Q: The target is a Flavobacteriaceae 3-hydroxyacyl-[acyl-carrier-protein] dehydratase, an enzyme of fatty acid synthesis.

Its sequence is: MLTDFYQTERYQLHEGVLNATVKLNPQHDIFKGHFPNNPVMPGVCMLQIFKELSEQGLNKKLFIKECSNVKFMALINPETHSVLDIVIGISETEEGFKIKASATFDTITALKVSALLREQL

The starting design, a 73-residue minibinder, is: DDDDESEIEIEIEDIGGLGLVEVKVRRGGTYILVVYIRKSKFNEKSKEALEKAKKFSIDNLIKILIKLILASA

Backbone model:
Amino acid sequence: MLTDFYQTERYQLHEGVLNATVKLNPQHDIFKGHFPNNPVMPGVCMLQIFKELSEQGLNKKLFIKECSNVKFMALINPETHSVLDIVIGISETEEGFKIKASATFDTITALKVSALLREQL
Amino acid sequence: DDDDESEIEIEIEDIGGLGLVEVKVRRGGTYILVVYIRKSKFNEKSKEALEKAKKFSIDNLIKILIKLILASA
Repeated sequence: MLTDFYQTERYQLHEGVLNATVKLNPQHDIFKGHFPNNPVMPGVCMLQIFKELSEQGLNKKLFIKECSNVKFMALINPETHSVLDIVIGISETEEGFKIKASATFDTITALKVSALLREQL
Repeated sequence: DDDDESEIEIEIEDIGGLGLVEVKVRRGGTYILVVYIRKSKFNEKSKEALEKAKKFSIDNLIKILIKLILASA
């Protein structure tokens, strides 16, 4: 869905903790629509990235059932800060995969979220 | 219907003279998503799609909202 939006530059999943570095494409059409001359990473795109990284680590097709504890703490301008460090804690439960995810640029945490992902059958 | 405590609500507001529509997705007292869409790209079909999608998952809402952002490019 997010074709050419980002590239994963570093990726590892160890003991339920996913660590990744992604590089955003500031020339992507999403940033032209959000917003002309003032590109800002949309929160919905960040959630989609968290899901896609989790799918890769778990080798499963997933969907985001629910989100909670969403905190938007800083805006991400992909022209200024195109490299994001992502940490996702993943726990398997009876209801699916619960994740706690954050995205950081430099030392600034821009977004934290808790979500329930489920396998797409 | 029966999922009142889990119900997703979609609030849509015309942002005055900016040519934007603010779409807020809320669950209970918590806002999950806030998105701004070019008003010219947001219509009754968009509103109907969001209302239908909210009954299934946050994932479906995200897909629609991303498509609306792309249409604004």

What is the site like?

A: The target offers hydrophobic Val44 and Leu47 on a helix that also carries Lys51. Nearby lie a strand from Phe63 to Cys67 and a patch formed by Ile30, His34 and Pro42. Every structure and binding outcome here is a prediction, with no experimental measurement behind it. Each binder mutant is compared with the parent, meaning the best design so far.

Q: What do Y31W, I66Y and I69F do together?

A: Predicted affinity decreases sharply. In the parent, binder Ile66 lies against target Met1, Leu2, Val44, Cys45 and Gln48, and binder Ile69 against target Ile30, His34 and Pro42. Binder Tyr31 makes no lasting contact. The mutant cannot be placed reliably, perhaps because aromatic rings crowd this face of its second helix.

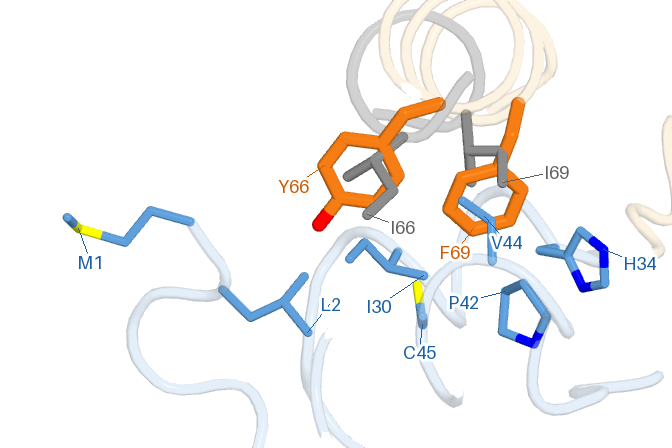
I66Y and I69F, with old side chains in gray, new ones in orange, and target residues including Ile30, His34 and Val44 in blue. These views use one predicted model apiece and draw its polar contacts as dashes; the description keeps to bonds found in a majority of the models.

Q: What about D59N with L70I?

A: This mutant is predicted to bind far more weakly. In the binder's second helix, neutral Asn59 loses aspartate's salt bridge to target Lys51 and its side-chain hydrogen bond to the target Ile64 backbone. Neighboring backbone bonds go too, suggesting that aspartate anchors this segment. Binder residue 70 also loses target Asp29 while keeping Ile30, so the blame may be shared.

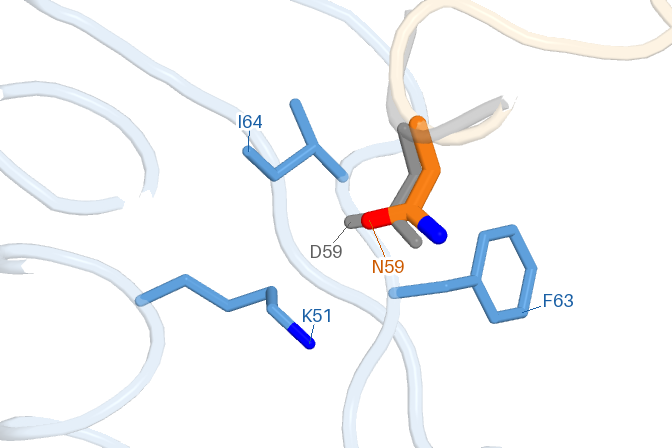
D59N beside target Lys51, Phe63 and Ile64.

Q: And I32M, Y36I and L65E?

A: They are predicted to be strongly deleterious. The parent's third strand sets Ile32 against target Val70 and Tyr36 against target Phe35, while binder Leu65 covers target Val44. No dependable arrangement emerges for the mutant; burying a charged glutamate against valine is one plausible cost.

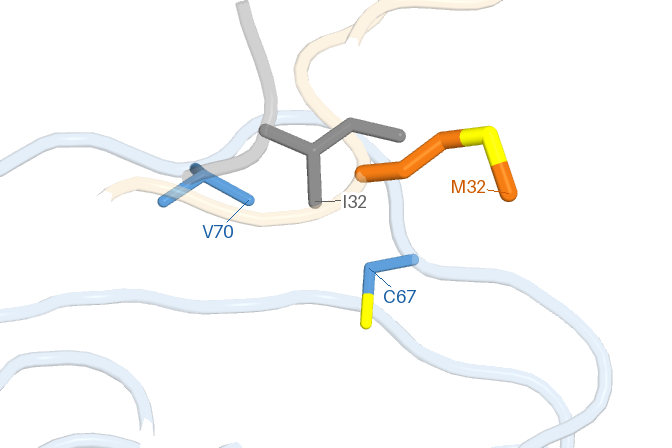
I32M with target Cys67 and Val70.

Q: How does L33Y with I66F fare?

A: The pair is predicted to diminish binding greatly. Binder Leu33 normally meets target Val44 and Leu47, and binder Ile66 shares that valine. Larger rings may not fit around it, though the mutant's placement is too uncertain to tell.

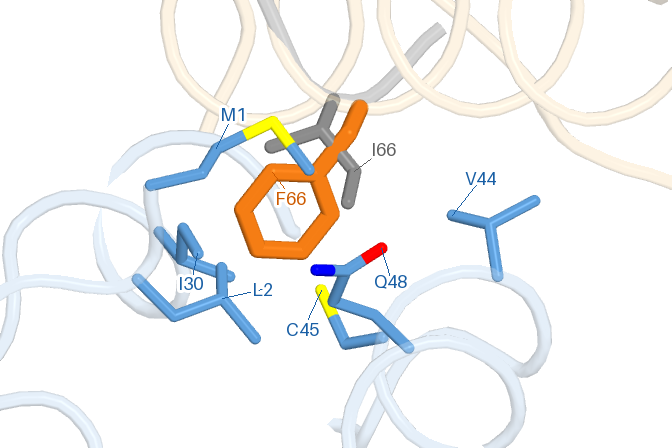
I66F laid onto the parent's pose, near target Leu2, Val44 and Gln48.

Q: What comes of R27I and E51R?

A: Predicted affinity decreases. Arg27, on the binder's second strand, forms a salt bridge with target Glu66, whereas isoleucine only grazes target Cys67. Backbone bonds to the target strand also disappear. Binder residue 51 has no steady contact in either form, so the lost charge pair is the likelier cause.

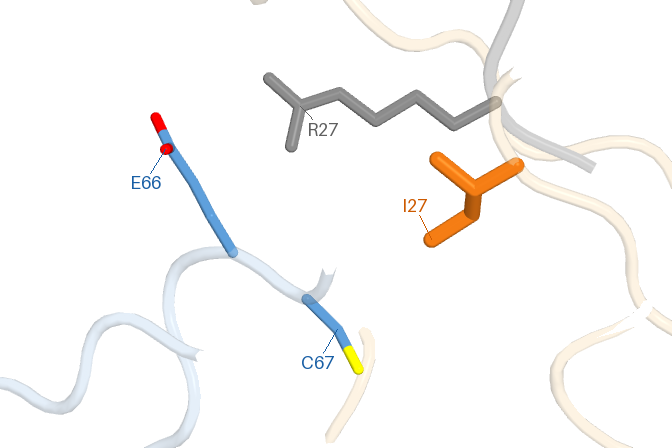
R27I next to target Glu66 and Cys67.

Q: And R27P, I32M and V35A?

A: The mutant is predicted to bind more weakly. Binder Pro27 trades the salt bridge for contact with target Cys67 and Val70. Binder Met32 leaves that valine and just brushes target Phe72, and binder residue 35 loses its faint touch on target Val44. Binder Lys63 also ends up near target Lys51, where like charges may repel.

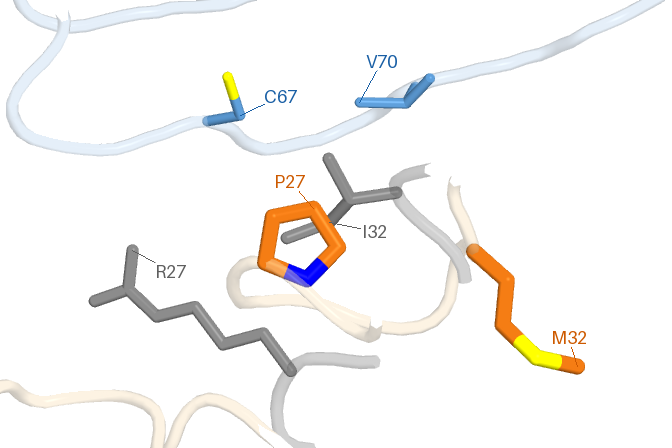
R27P and I32M near target Cys67 and Val70, with the old binder laid onto the new pose.

Q: What happens with D59I and I69M?

A: Predicted affinity falls steeply, and the binding arrangement is unresolved. Isoleucine at binder position 59 cannot reproduce aspartate's salt bridge or side-chain hydrogen bond. That may be explanation enough, but the effect of flexible methionine, replacing the isoleucine beside target His34, cannot be separated from it.

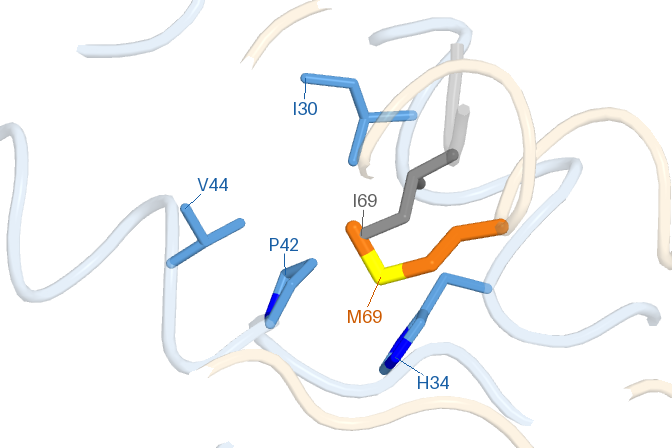
I69M among target Ile30, His34, Pro42 and Val44.

Q: How about L33V, D59T and I66R?

A: These are predicted to be highly deleterious. No reliable complex is available to inspect, but each mutation could hurt. In the binder, Val33 has less reach toward the target helix, Thr59 lacks the negative charge, and Arg66 brings a positive one into largely nonpolar surroundings.

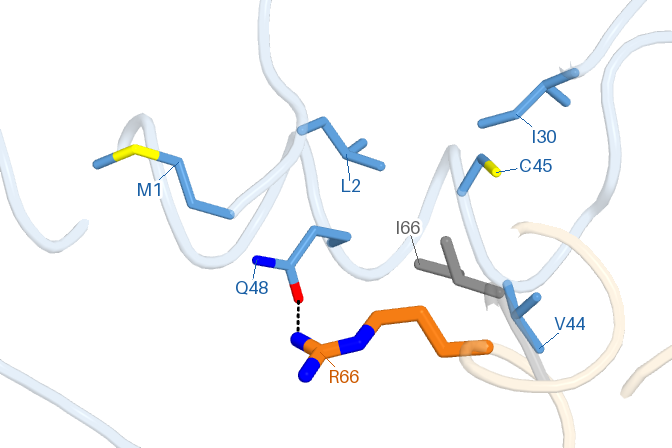
I66R with target Met1, Leu2, Val44 and Gln48.

Q: What do R27N, S57G and I66N give?

A: Much weaker predicted binding, with no trustworthy placement. The binder gives up the arginine paired with target Glu66, the loop serine touching target Phe63, and the isoleucine covering target Val44 and Cys45. Polar asparagine seems a poor substitute for that isoleucine, although this mutant does not isolate it.

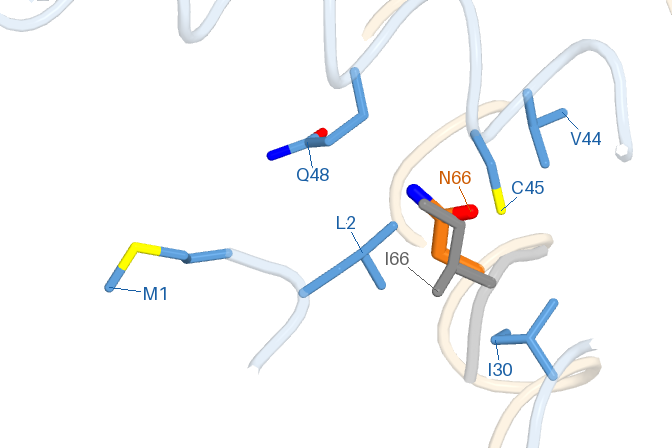
I66N facing target Leu2, Val44, Cys45 and Gln48.

Q: And Y36Q with I58W?

A: Predicted affinity decreases markedly. Binder Gln36 still touches target Phe35, and Trp58, early in the binder's second helix, still meets target Ile64, Glu66 and Cys67. However, binder residues 56, 58 and 59 lose backbone hydrogen bonds to that strand, so the bulky indole may be pushing the chains apart.

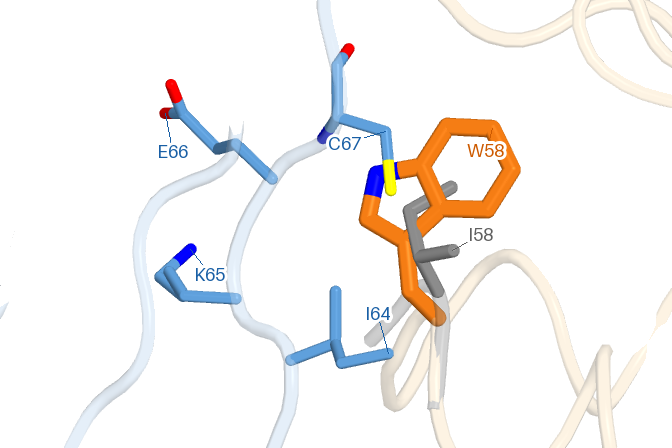
I58W along target Ile64, Lys65, Glu66 and Cys67.

Q: What about I32L with I69L?

A: This mutant is predicted to bind far more tightly, and it replaces the starting design as the parent. Binder residue 32 shifts from target Val70 to Cys67, while binder residue 69 keeps target His34 and Pro42 but loses Ile30. Those contacts do not explain so large a gain. Leucine branches farther from the backbone than isoleucine and favors helices, which may suit position 69, but neither mutation can take sole credit.

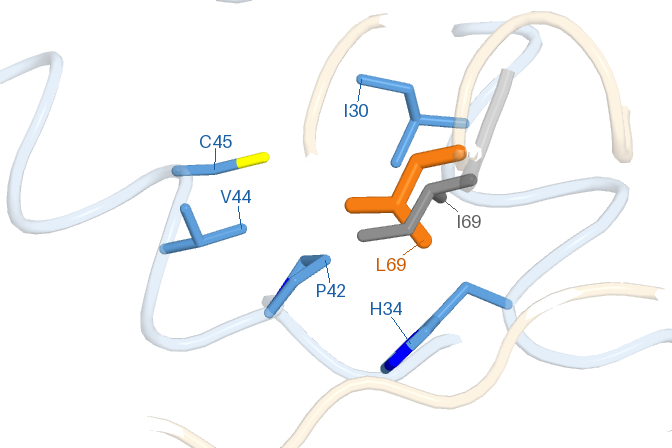
I69L near target Ile30, His34 and Pro42.

Q: How do D1N and I58L fare?

A: They are predicted to diminish binding. Binder residue 1 has no stable contact before or after. Binder Leu58 retains target Ile64, Glu66 and Cys67 but loses Lys65, along with the backbone bonds isoleucine made. Binder Phe56 and Ser57 also let go, suggesting a looser hold on the target strand.

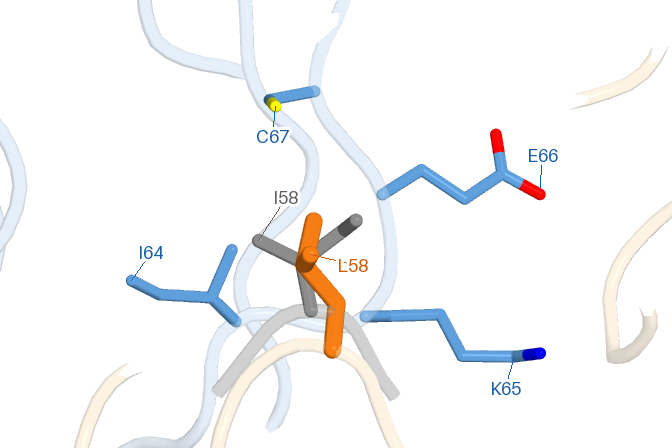
I58L beside target Ile64 through Cys67.

Q: And E9T with V34P?

A: A large decrease in affinity is predicted. Neither original binder residue steadily touches the target. Binder Pro34 gains target Phe72, but hydrogen bonds from binder Arg27 and Phe56 vanish. Proline lacks a backbone amide hydrogen and may distort the binder's third strand.

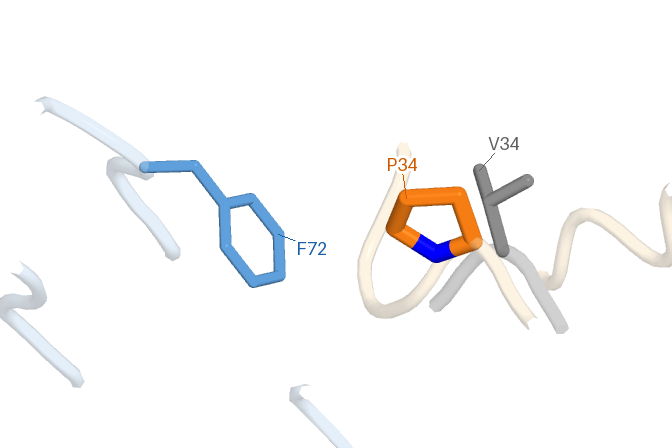
V34P with target Phe72.

Q: What do I15L, R27Q and L33F do?

A: Together they are predicted to be deleterious. Binder residue 15 stays out of contact, and binder Gln27 keeps arginine's hydrogen bond to the target Cys67 backbone. Binder Phe33 adds target Phe72 to Val44 and Leu47. Backbone bonds from binder Phe56 and Ile58 are lost, however, which may outweigh the extra packing.

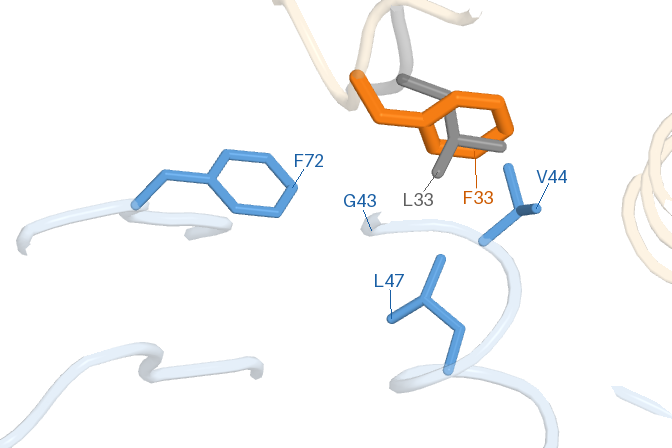
L33F among target Gly43, Val44, Leu47 and Phe72.

Q: What about E5Y, I62T and L69N?

A: The mutant is predicted to bind much more weakly, and its position on the target is uncertain. Replacing binder Glu5 removes a like charge near target Glu66. Any relief is probably swamped by putting polar groups where binder Ile62 covers target Val44 and Leu47, and where binder Leu69 meets target His34 and Pro42.

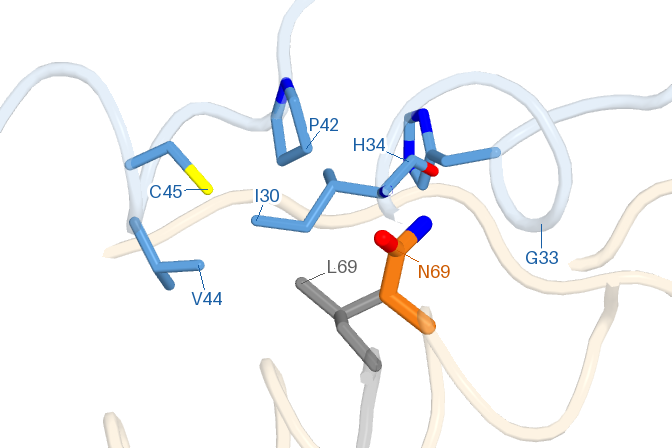
L69N near target Ile30, His34 and Pro42.

Q: And L32V, L33H and I58W?

A: Predicted affinity drops greatly, leaving no convincing model of the complex. The binder's side chain against target Cys67 shrinks, the one against target Val44 and Leu47 turns polar, and tryptophan may again crowd the target strand. Any of these could contribute.

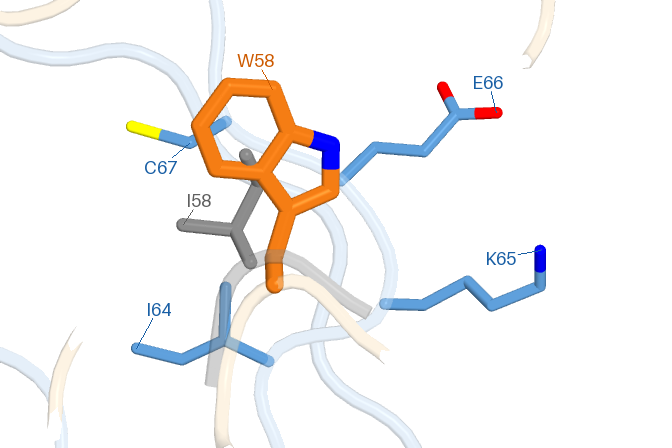
I58W next to target Ile64 through Cys67.

Q: How do S6N, S57G and I58L fare?

A: They are predicted to boost binding, and all are carried forward. Binder residue 6 remains without steady contact, and binder Gly57 gives up target Phe63. Binder Leu58 touches target Ile64, Glu66 and Cys67 without isoleucine's backbone bonds. Other contacts go too, but the binder's third strand gains: Leu32 forms a backbone hydrogen bond with target Val70, binder Leu33 exchanges target Leu47 for Val70, and binder Arg38 reaches target Gly33.

Both I58L and S57G also occur in mutants with lower predicted affinity, so context seems to matter. Perhaps a flexible glycine helps the binder settle around the neighboring leucine.

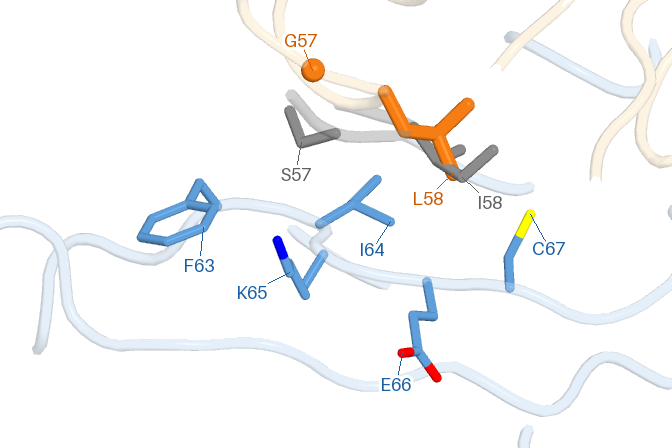
I58L and S57G along target Phe63 through Cys67.

Q: Which design is best overall?

A: The one carrying S6N, I32L, S57G, I58L and I69L. It is predicted to bind far more tightly than the start, with a confidently modelled interface.

Its sequence is: DDDDENEIEIEIEDIGGLGLVEVKVRRGGTYLLVVYIRKSKFNEKSKEALEKAKKFGLDNLIKILIKLLLASA

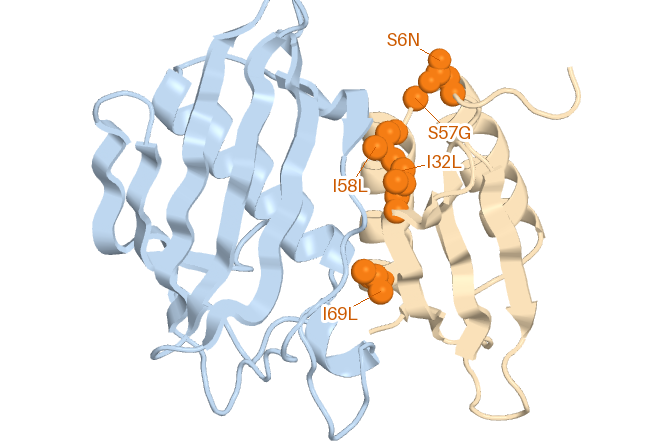
The whole final complex, with the target pale blue, the binder pale orange, and side chains that differ from the start as orange spheres.

Q: What does this target want from a binder?

A: The predictions favor medium-sized aliphatic side chains around target Val44, supplied by binder Leu33, Val35, Ile62, Leu65 and Ile66. They favor leucines at binder positions 32 and 69, judged as a pair, against target Cys67 and the His34 patch. Along the target strand, they favor binder Asp59, which pairs with target Lys51 and bonds to the target Ile64 backbone, beside an aliphatic residue at binder position 58, with leucine doing best alongside Gly57. At the edges, binder Arg27 offers a hydrogen bond to the target backbone, and binder Tyr36 a ring for target Phe35.

Because the mutations come in groups, the cautions are inferences: avoid aromatic, polar or charged replacements in the aliphatic cluster, tryptophan at binder position 58, loss of binder Asp59, and proline in the binder's strands.